Mutational analysis of a minibinder against a glycosyl transferase family 28 domain

The target, a glycosyl transferase family 28 C-terminal domain-containing protein from Pseudomonadota, had the sequence: MIFVAVGTQFPFDRMIEIIDQWAFERGVSDVVAQVGPSNFKSRAIKTYAYIDPLEFASFQRQAALLIGHAGMGTIIGALEMAKPLVIMPRLARFGEHRNDHQLATTQRFSNKPGIYVAKDKAEMFDLLDRRDELTGSGRDVSATATPQLLQALKDFIAKN

The starting 65-residue minibinder had the sequence: MKSIDDLSRKQLKTLLSSFFEVDVEDMSDDELKRKLREEAQYNGVSEKIIFIAAELIDEVAADNQ

Predicted complex (target, then binder):
């Protein structure tokens, strides 16, 4: 199962449409997406505007792959769960964000284990076609954050 | 202290704006706390990670003085 989340504040229909087209063309049916306040009508994926917290956590646990916008909260959650995450940055030129901060976030995380970046449709299709090869960050023993996660937090906070 | 209720207004605003990209203008302390709990839940971020990040925020602020 693939779980897609764009947050609750803004739609991300460019990404959702790409994923829906991929699922339709490949005959994939096990995609669930939280699309936020969107009027998008899917052909193949199951969409929710809102998912209550217990159901959201259940989808995250069931998912073999997470897909999201390039927000730091989304990235931290996936790293903590040690699940593979594909991120696409929101872009200011499409009115998806005030600035290109998420693009910088993708650059920061492009080489981190468990995080995969798709900047456009072609890259998203390539990653999703290879979804069975995508792995999460290694699971460390822990009630403590992994060294990788701690360093990513320190670097992000220092930049901002 | 090990509760979101113990975070400072500065920590709450920084976490919400930087990590969860929430517009924090005009929010009361109670609204900030409630929103931070909500965003952590919807992103699968544990409260433990929230406290680590809050401590790092204070460390960075002190280093910049």
């Amino acid at each position: 199962m693939i779980f897609v989340a764009v947050g609750t504040q803004f739609p991300f229909d460019r990404m959702i449409e790409i994923i829906d087209q991929w699922a339709f063309e490949r005959g994939v049916s096990d995609v669930v997406a939280q699309v936020g306040p969107s009027n998008f009508k899917s052909r193949a994926i199951k969409t929710y505007a809102y998912i209550d917290p217990l159901e959201f956590a259940s989808f995250q646990r069931q998912a073999a792959l997470l897909i999201g916008h390039a927000g730091m909260g989304t990235i931290i959650g996936a790293l903590e769960m040690a699940k593979p995450l594909v991120i696409m940055p929101r872009l200011a030129r499409f009115g998806e964000h005030r600035n290109d901060h998420q693009l910088a976030t993708t650059q920061r995380f492009s080489n981190k284990p468990g995080i995969y970046v798709a900047k456009d449709k072609a890259e998203m299709f390539d990653l999703l076609d290879r979804r069975d090869e995508l792995t999460g960050s290694g699971r460390d023993v822990s009630a403590t954050a992994t060294p990788q996660l701690l360093q990513a937090l320190k670097d992000f906070i220092a930049k901002n | 202290m090990k509760s979101i209720d113990d975070l400072s207004r500065k920590q709450l605003k920084t976490l919400l704006s930087s990590f969860f990209e929430v517009d924090v203008e005009d929010m009361s302390d109670d609204e900030l706390k409630r929103k931070l709990r909500e965003e952590a839940q919807y992103n699968g971020v544990s409260e433990k990670i929230i406290f680590i990040a809050a401590e790092l925020i204070d460390e960075v602020a002190a280093d910049n003085q």

The site comprised a largely hydrophobic helical surface of the target (M72, I76, L149, L150, L153, F156, I157), a patch around P53 and F56, and polar groups including G73's backbone, T74, E80, H97 and Q102. No binder was made or assayed; all structures and binding effects were predicted.

In the presence of Y42L and S46N, predicted binding was diminished. Binder Y42 had hydrogen-bonded to target Y50 and I51 and rested against P53 and F56, while binder S46 had bonded to target E80. The mutant could not be placed reliably, so its contacts were unknown. The starting design remained the current lead.

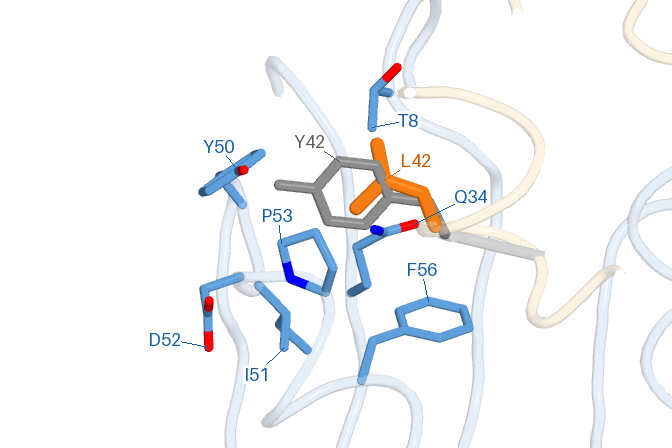
Y42L near target Y50, I51, P53 and F56, with the old side chain gray, the new one orange and target residues blue. In every panel, a dashed line is a polar contact in that particular model; the discussion ignores those that don't recur across predictions.

With S18M and F19L in place, the binder was predicted to bind better, and both mutations were kept. Where serine had only grazed the surface, M18 lay against target F156, I157 and N160. L19 retained target M72, I76 and the backbone bond to G73 but relinquished L153, F156 and I157. Methionine may have taken over nonpolar surface vacated by the ring, although neither mutation was tried alone.

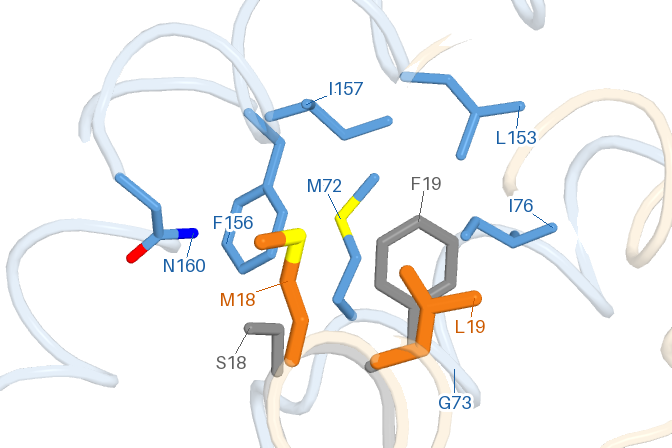
S18M and F19L beside target M72, G73, I76, F156 and I157.

E21T with N43A gave a predicted loss and was discarded. T21 touched target H97 but lacked the glutamate's hydrogen bonds to H97 and Q102. A43 still met target G73 but lost the asparagine's bonds to the backbone and side chain of T74. Either loss of polar pairing could have been responsible.

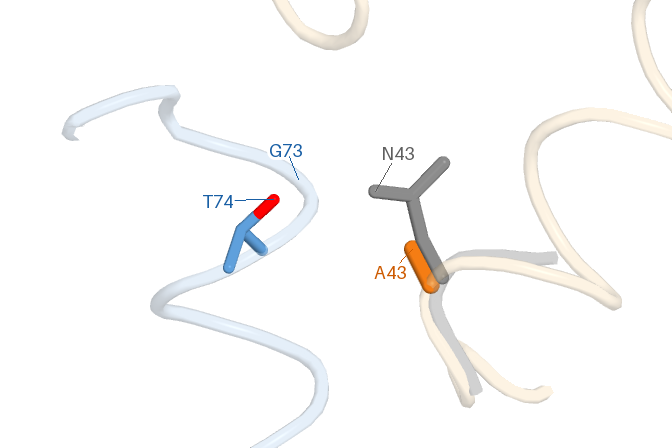
N43A beside target G73 and T74.

Following Q41L, the target was expected to be bound better, and this design became the current lead. Both side chains rested on target P53, whose nonpolar ring probably suited leucine better than an amide. Elsewhere, binder E21 regained close contact with target Q102, and binder Y42 lost its bond to target Y50.

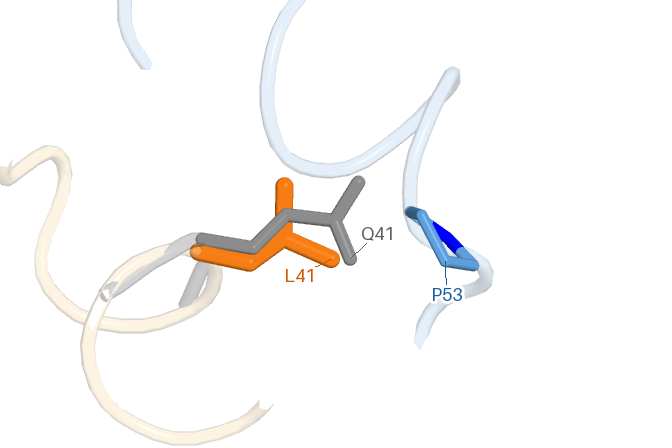
Q41L beside target P53.

V22H and Y42V together greatly weakened modelled binding and were dropped. H22 gained a hydrogen bond to target Q9, which valine had scarcely reached. V42 still touched target F56 but, lacking a hydroxyl, lost the bond to the backbone of target I51. Removing the tyrosine plausibly cost more than the new bond supplied, though histidine may also have hurt.

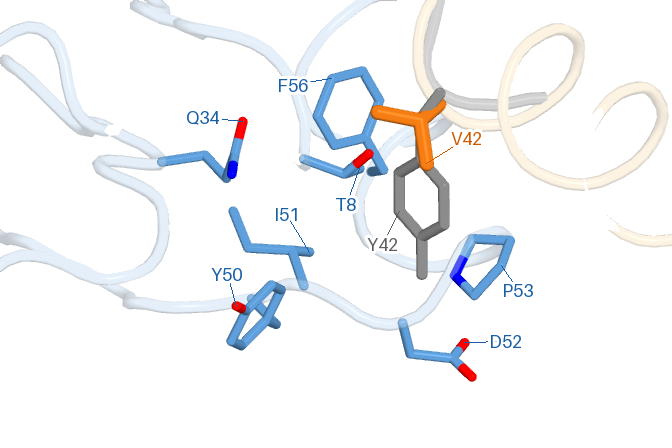
Y42V near target Y50, I51, P53 and F56.

In the presence of L19W and V45I, computed binding declined, and neither was kept. W19 added target L153 and F156 to the leucine's contacts, and I45 reached target G73 as well as I76. However, binder A53 drew away from target L153, and binder E21 fitted less closely against target Q102. The added bulk may have disturbed the surrounding fit.

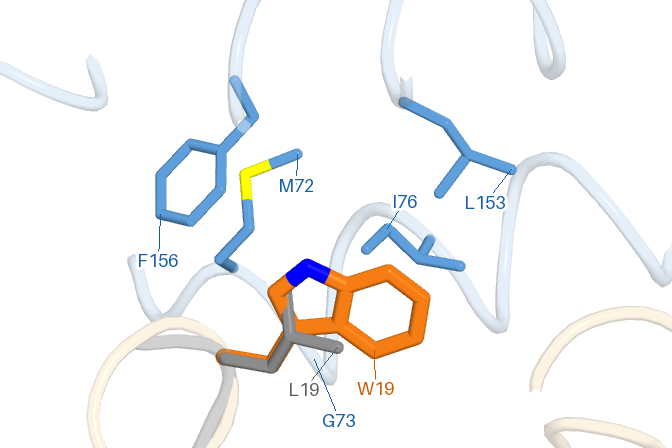
L19W among target M72, G73, I76, L153 and F156.

With I49F in place, predicted binding was about the same, and the current lead stood. The ring exchanged target E80 and A145 for I76 and L153 while keeping L149. Among other shifts, binder L19, I52 and A53 lost contact with target I76, L150 and L153, respectively, suggesting that packing had merely been redistributed.

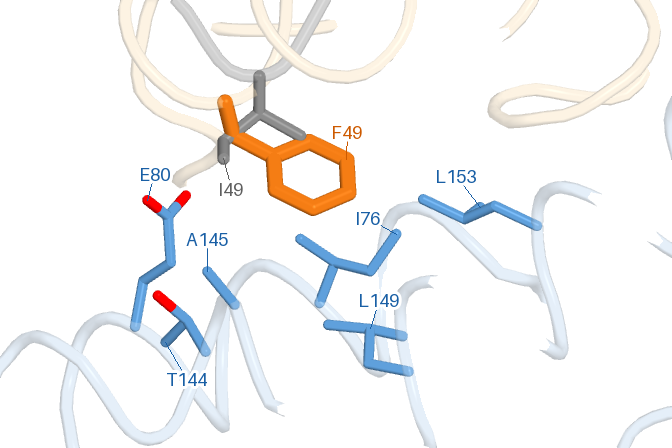
I49F among target I76, E80, A145, L149 and L153.

I52A was computed to be roughly neutral and was not adopted. Isoleucine had leaned on target L150, which alanine hardly reached, so this contact appeared dispensable.

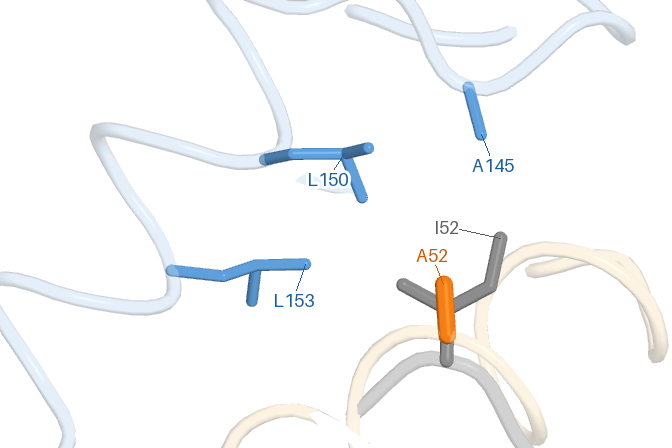
I52A near target A145, L150 and L153.

Following F20Q and V60Q, the target was expected to be bound worse than by the current lead, which was retained. The new glutamines hydrogen-bonded to target Q9 and the backbone of I157, respectively. However, target G73 lost both its contact with binder F20 and its backbone bond to binder L19. The added polar contacts, which would have to compete with water, apparently did not compensate.

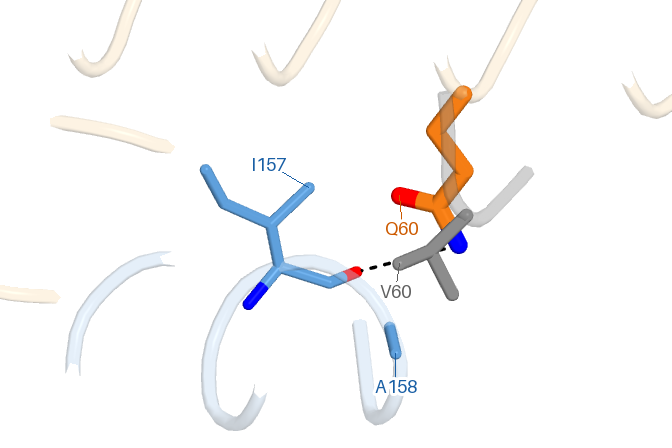
V60Q beside target I157 and A158.

N43L and I49Q sharply weakened predicted binding and were rejected. L43 stayed against target G73 but could not hydrogen-bond to T74. Q49 met target I76 and E80 but gave up A145 and L149. The pair thus removed a polar pairing and brought an amide to a mostly nonpolar surface, either of which could have been costly.

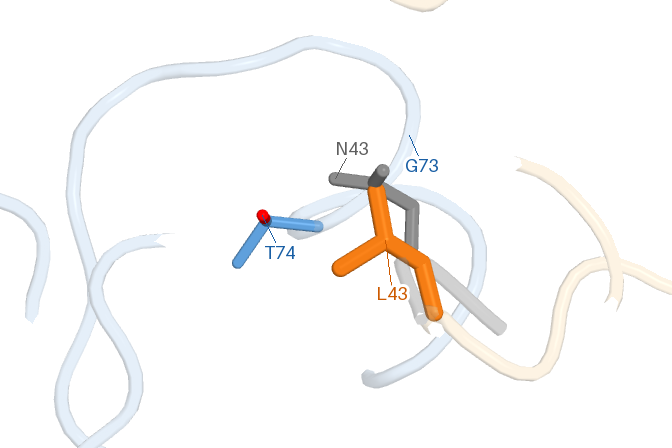
N43L beside target G73 and T74.

In the presence of M18V and I49F, modelled binding was enhanced, and this design became the current lead. V18 kept target F156 and I157 and added N160, while F49 again settled on target I76, L149 and L153. Binder S17 gained a hydrogen bond to target N160, and binder E59 a salt bridge to target K154. Because I49F alone had been neutral, the gain pointed to the compact valine, possibly acting together with the ring.

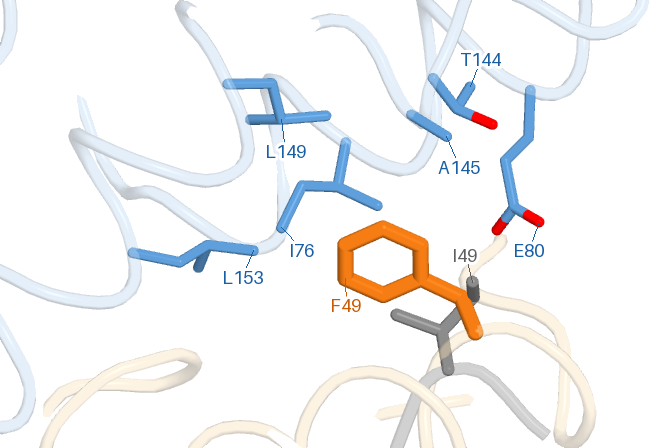
I49F with target I76, E80, L149 and L153.

With E39Y and N43L in place, the binder was predicted to bind far worse, and neither was retained. Position 39 only skimmed the target near T8 with either residue. L43 touched target F56 and G73 but again forfeited the bonds to T74, the likelier cause, although it was not isolated.

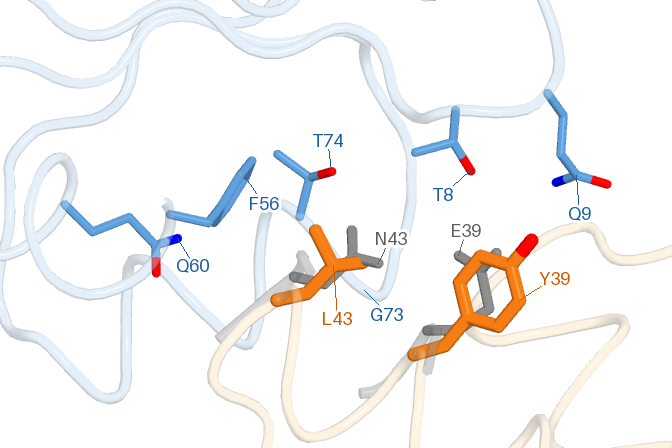
E39Y and N43L near target T8, Q9, F56, G73 and T74.

N43G with S46H gave a large predicted loss and was set aside. G43 had no side chain to bond to target T74 and scarcely met G73. H46 kept its backbone bond to target E80 but lost the one made by the serine hydroxyl. Both losses may have contributed, as may glycine's tendency to loosen helices.

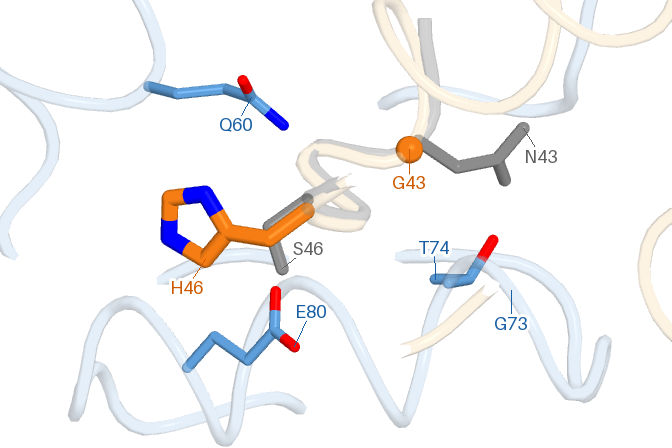
N43G and S46H near target Q60, G73, T74 and E80.

Following L56A, the target was expected to be bound less well, so leucine stayed. Alanine kept contact with target K154 but no longer reached L153, suggesting that this position needed a longer nonpolar side chain. The bond from binder S17 to target N160 also disappeared.

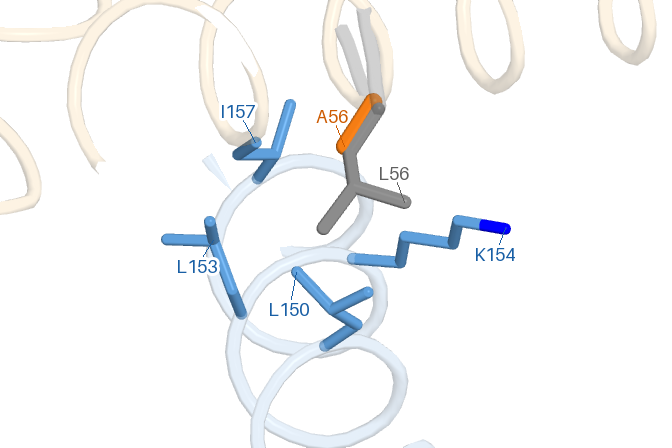
L56A near target L150, L153, K154 and I157.

F49V greatly weakened computed binding and was not kept. Valine touched only target E80, abandoning I76, L149 and L153. Since isoleucine had matched phenylalanine in an earlier background, the requirement seemed to be enough hydrophobic reach rather than an aromatic ring as such.

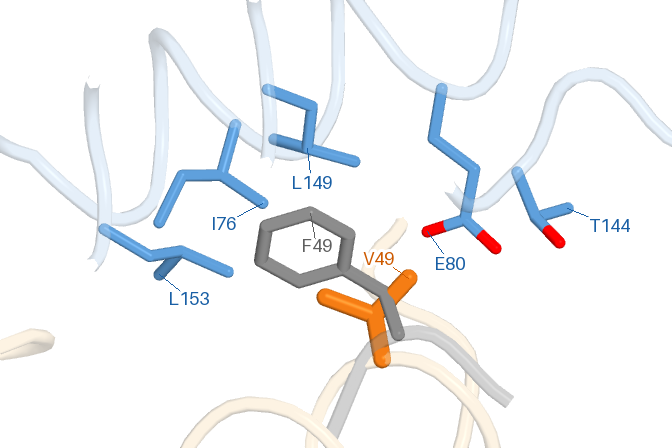
F49V among target I76, E80, L149 and L153.

In the presence of S17T and E21D, predicted binding was diminished, and the current lead was unchanged. T17 lost the hydrogen bond to target N160, and D21 lost those to target H97 and Q102. Aspartate preserved the charge but was probably too short, though the two effects were not separated.

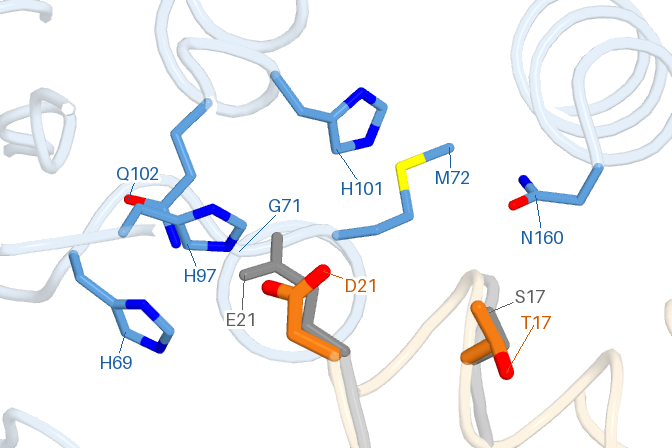
S17T and E21D near target H97, H101, Q102 and N160.

The best design carried S18V, F19L, Q41L and I49F relative to the start and was predicted to bind far better, with a confidently modelled interface. Its sequence was: MKSIDDLSRKQLKTLLSVLFEVDVEDMSDDELKRKLREEALYNGVSEKFIFIAAELIDEVAADNQ

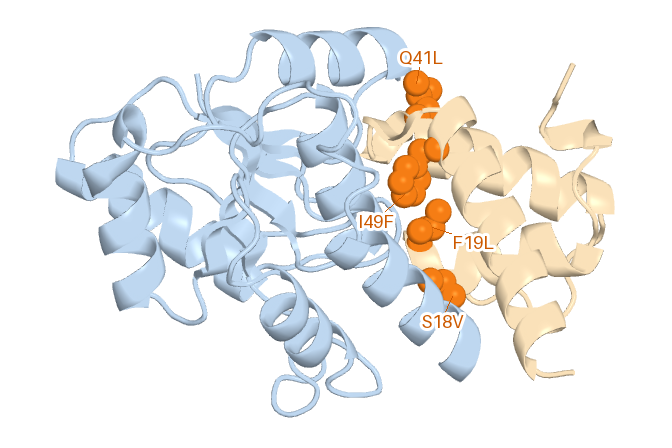
The whole final complex, with the target pale blue, the binder pale orange and side chains differing from the start as orange spheres.

Overall, the predictions favored fitted nonpolar side chains over the target's hydrophobic helices: binder V18 on target F156 and I157, binder F49 on target I76, L149 and L153, and binder L56 on target L153. They also favored binder L41 on target P53, with binder L19 and F20 holding target G73 through a backbone bond and packing, respectively. Binder position 52 tolerated truncation.

The favored polar contacts, inferred from paired mutations, joined binder N43 to target T74, binder Y42 to the backbone of target I51, binder S46 to target E80, binder E21 to target H97 and Q102, and binder S17 to target N160. Every design that replaced N43 was predicted to bind worse. The predictions argued against exchanging these hydrogen-bonding residues, shrinking binder positions 49 or 56, enlarging 19 and 45 together, or trading hydrophobic interface residues for glutamine.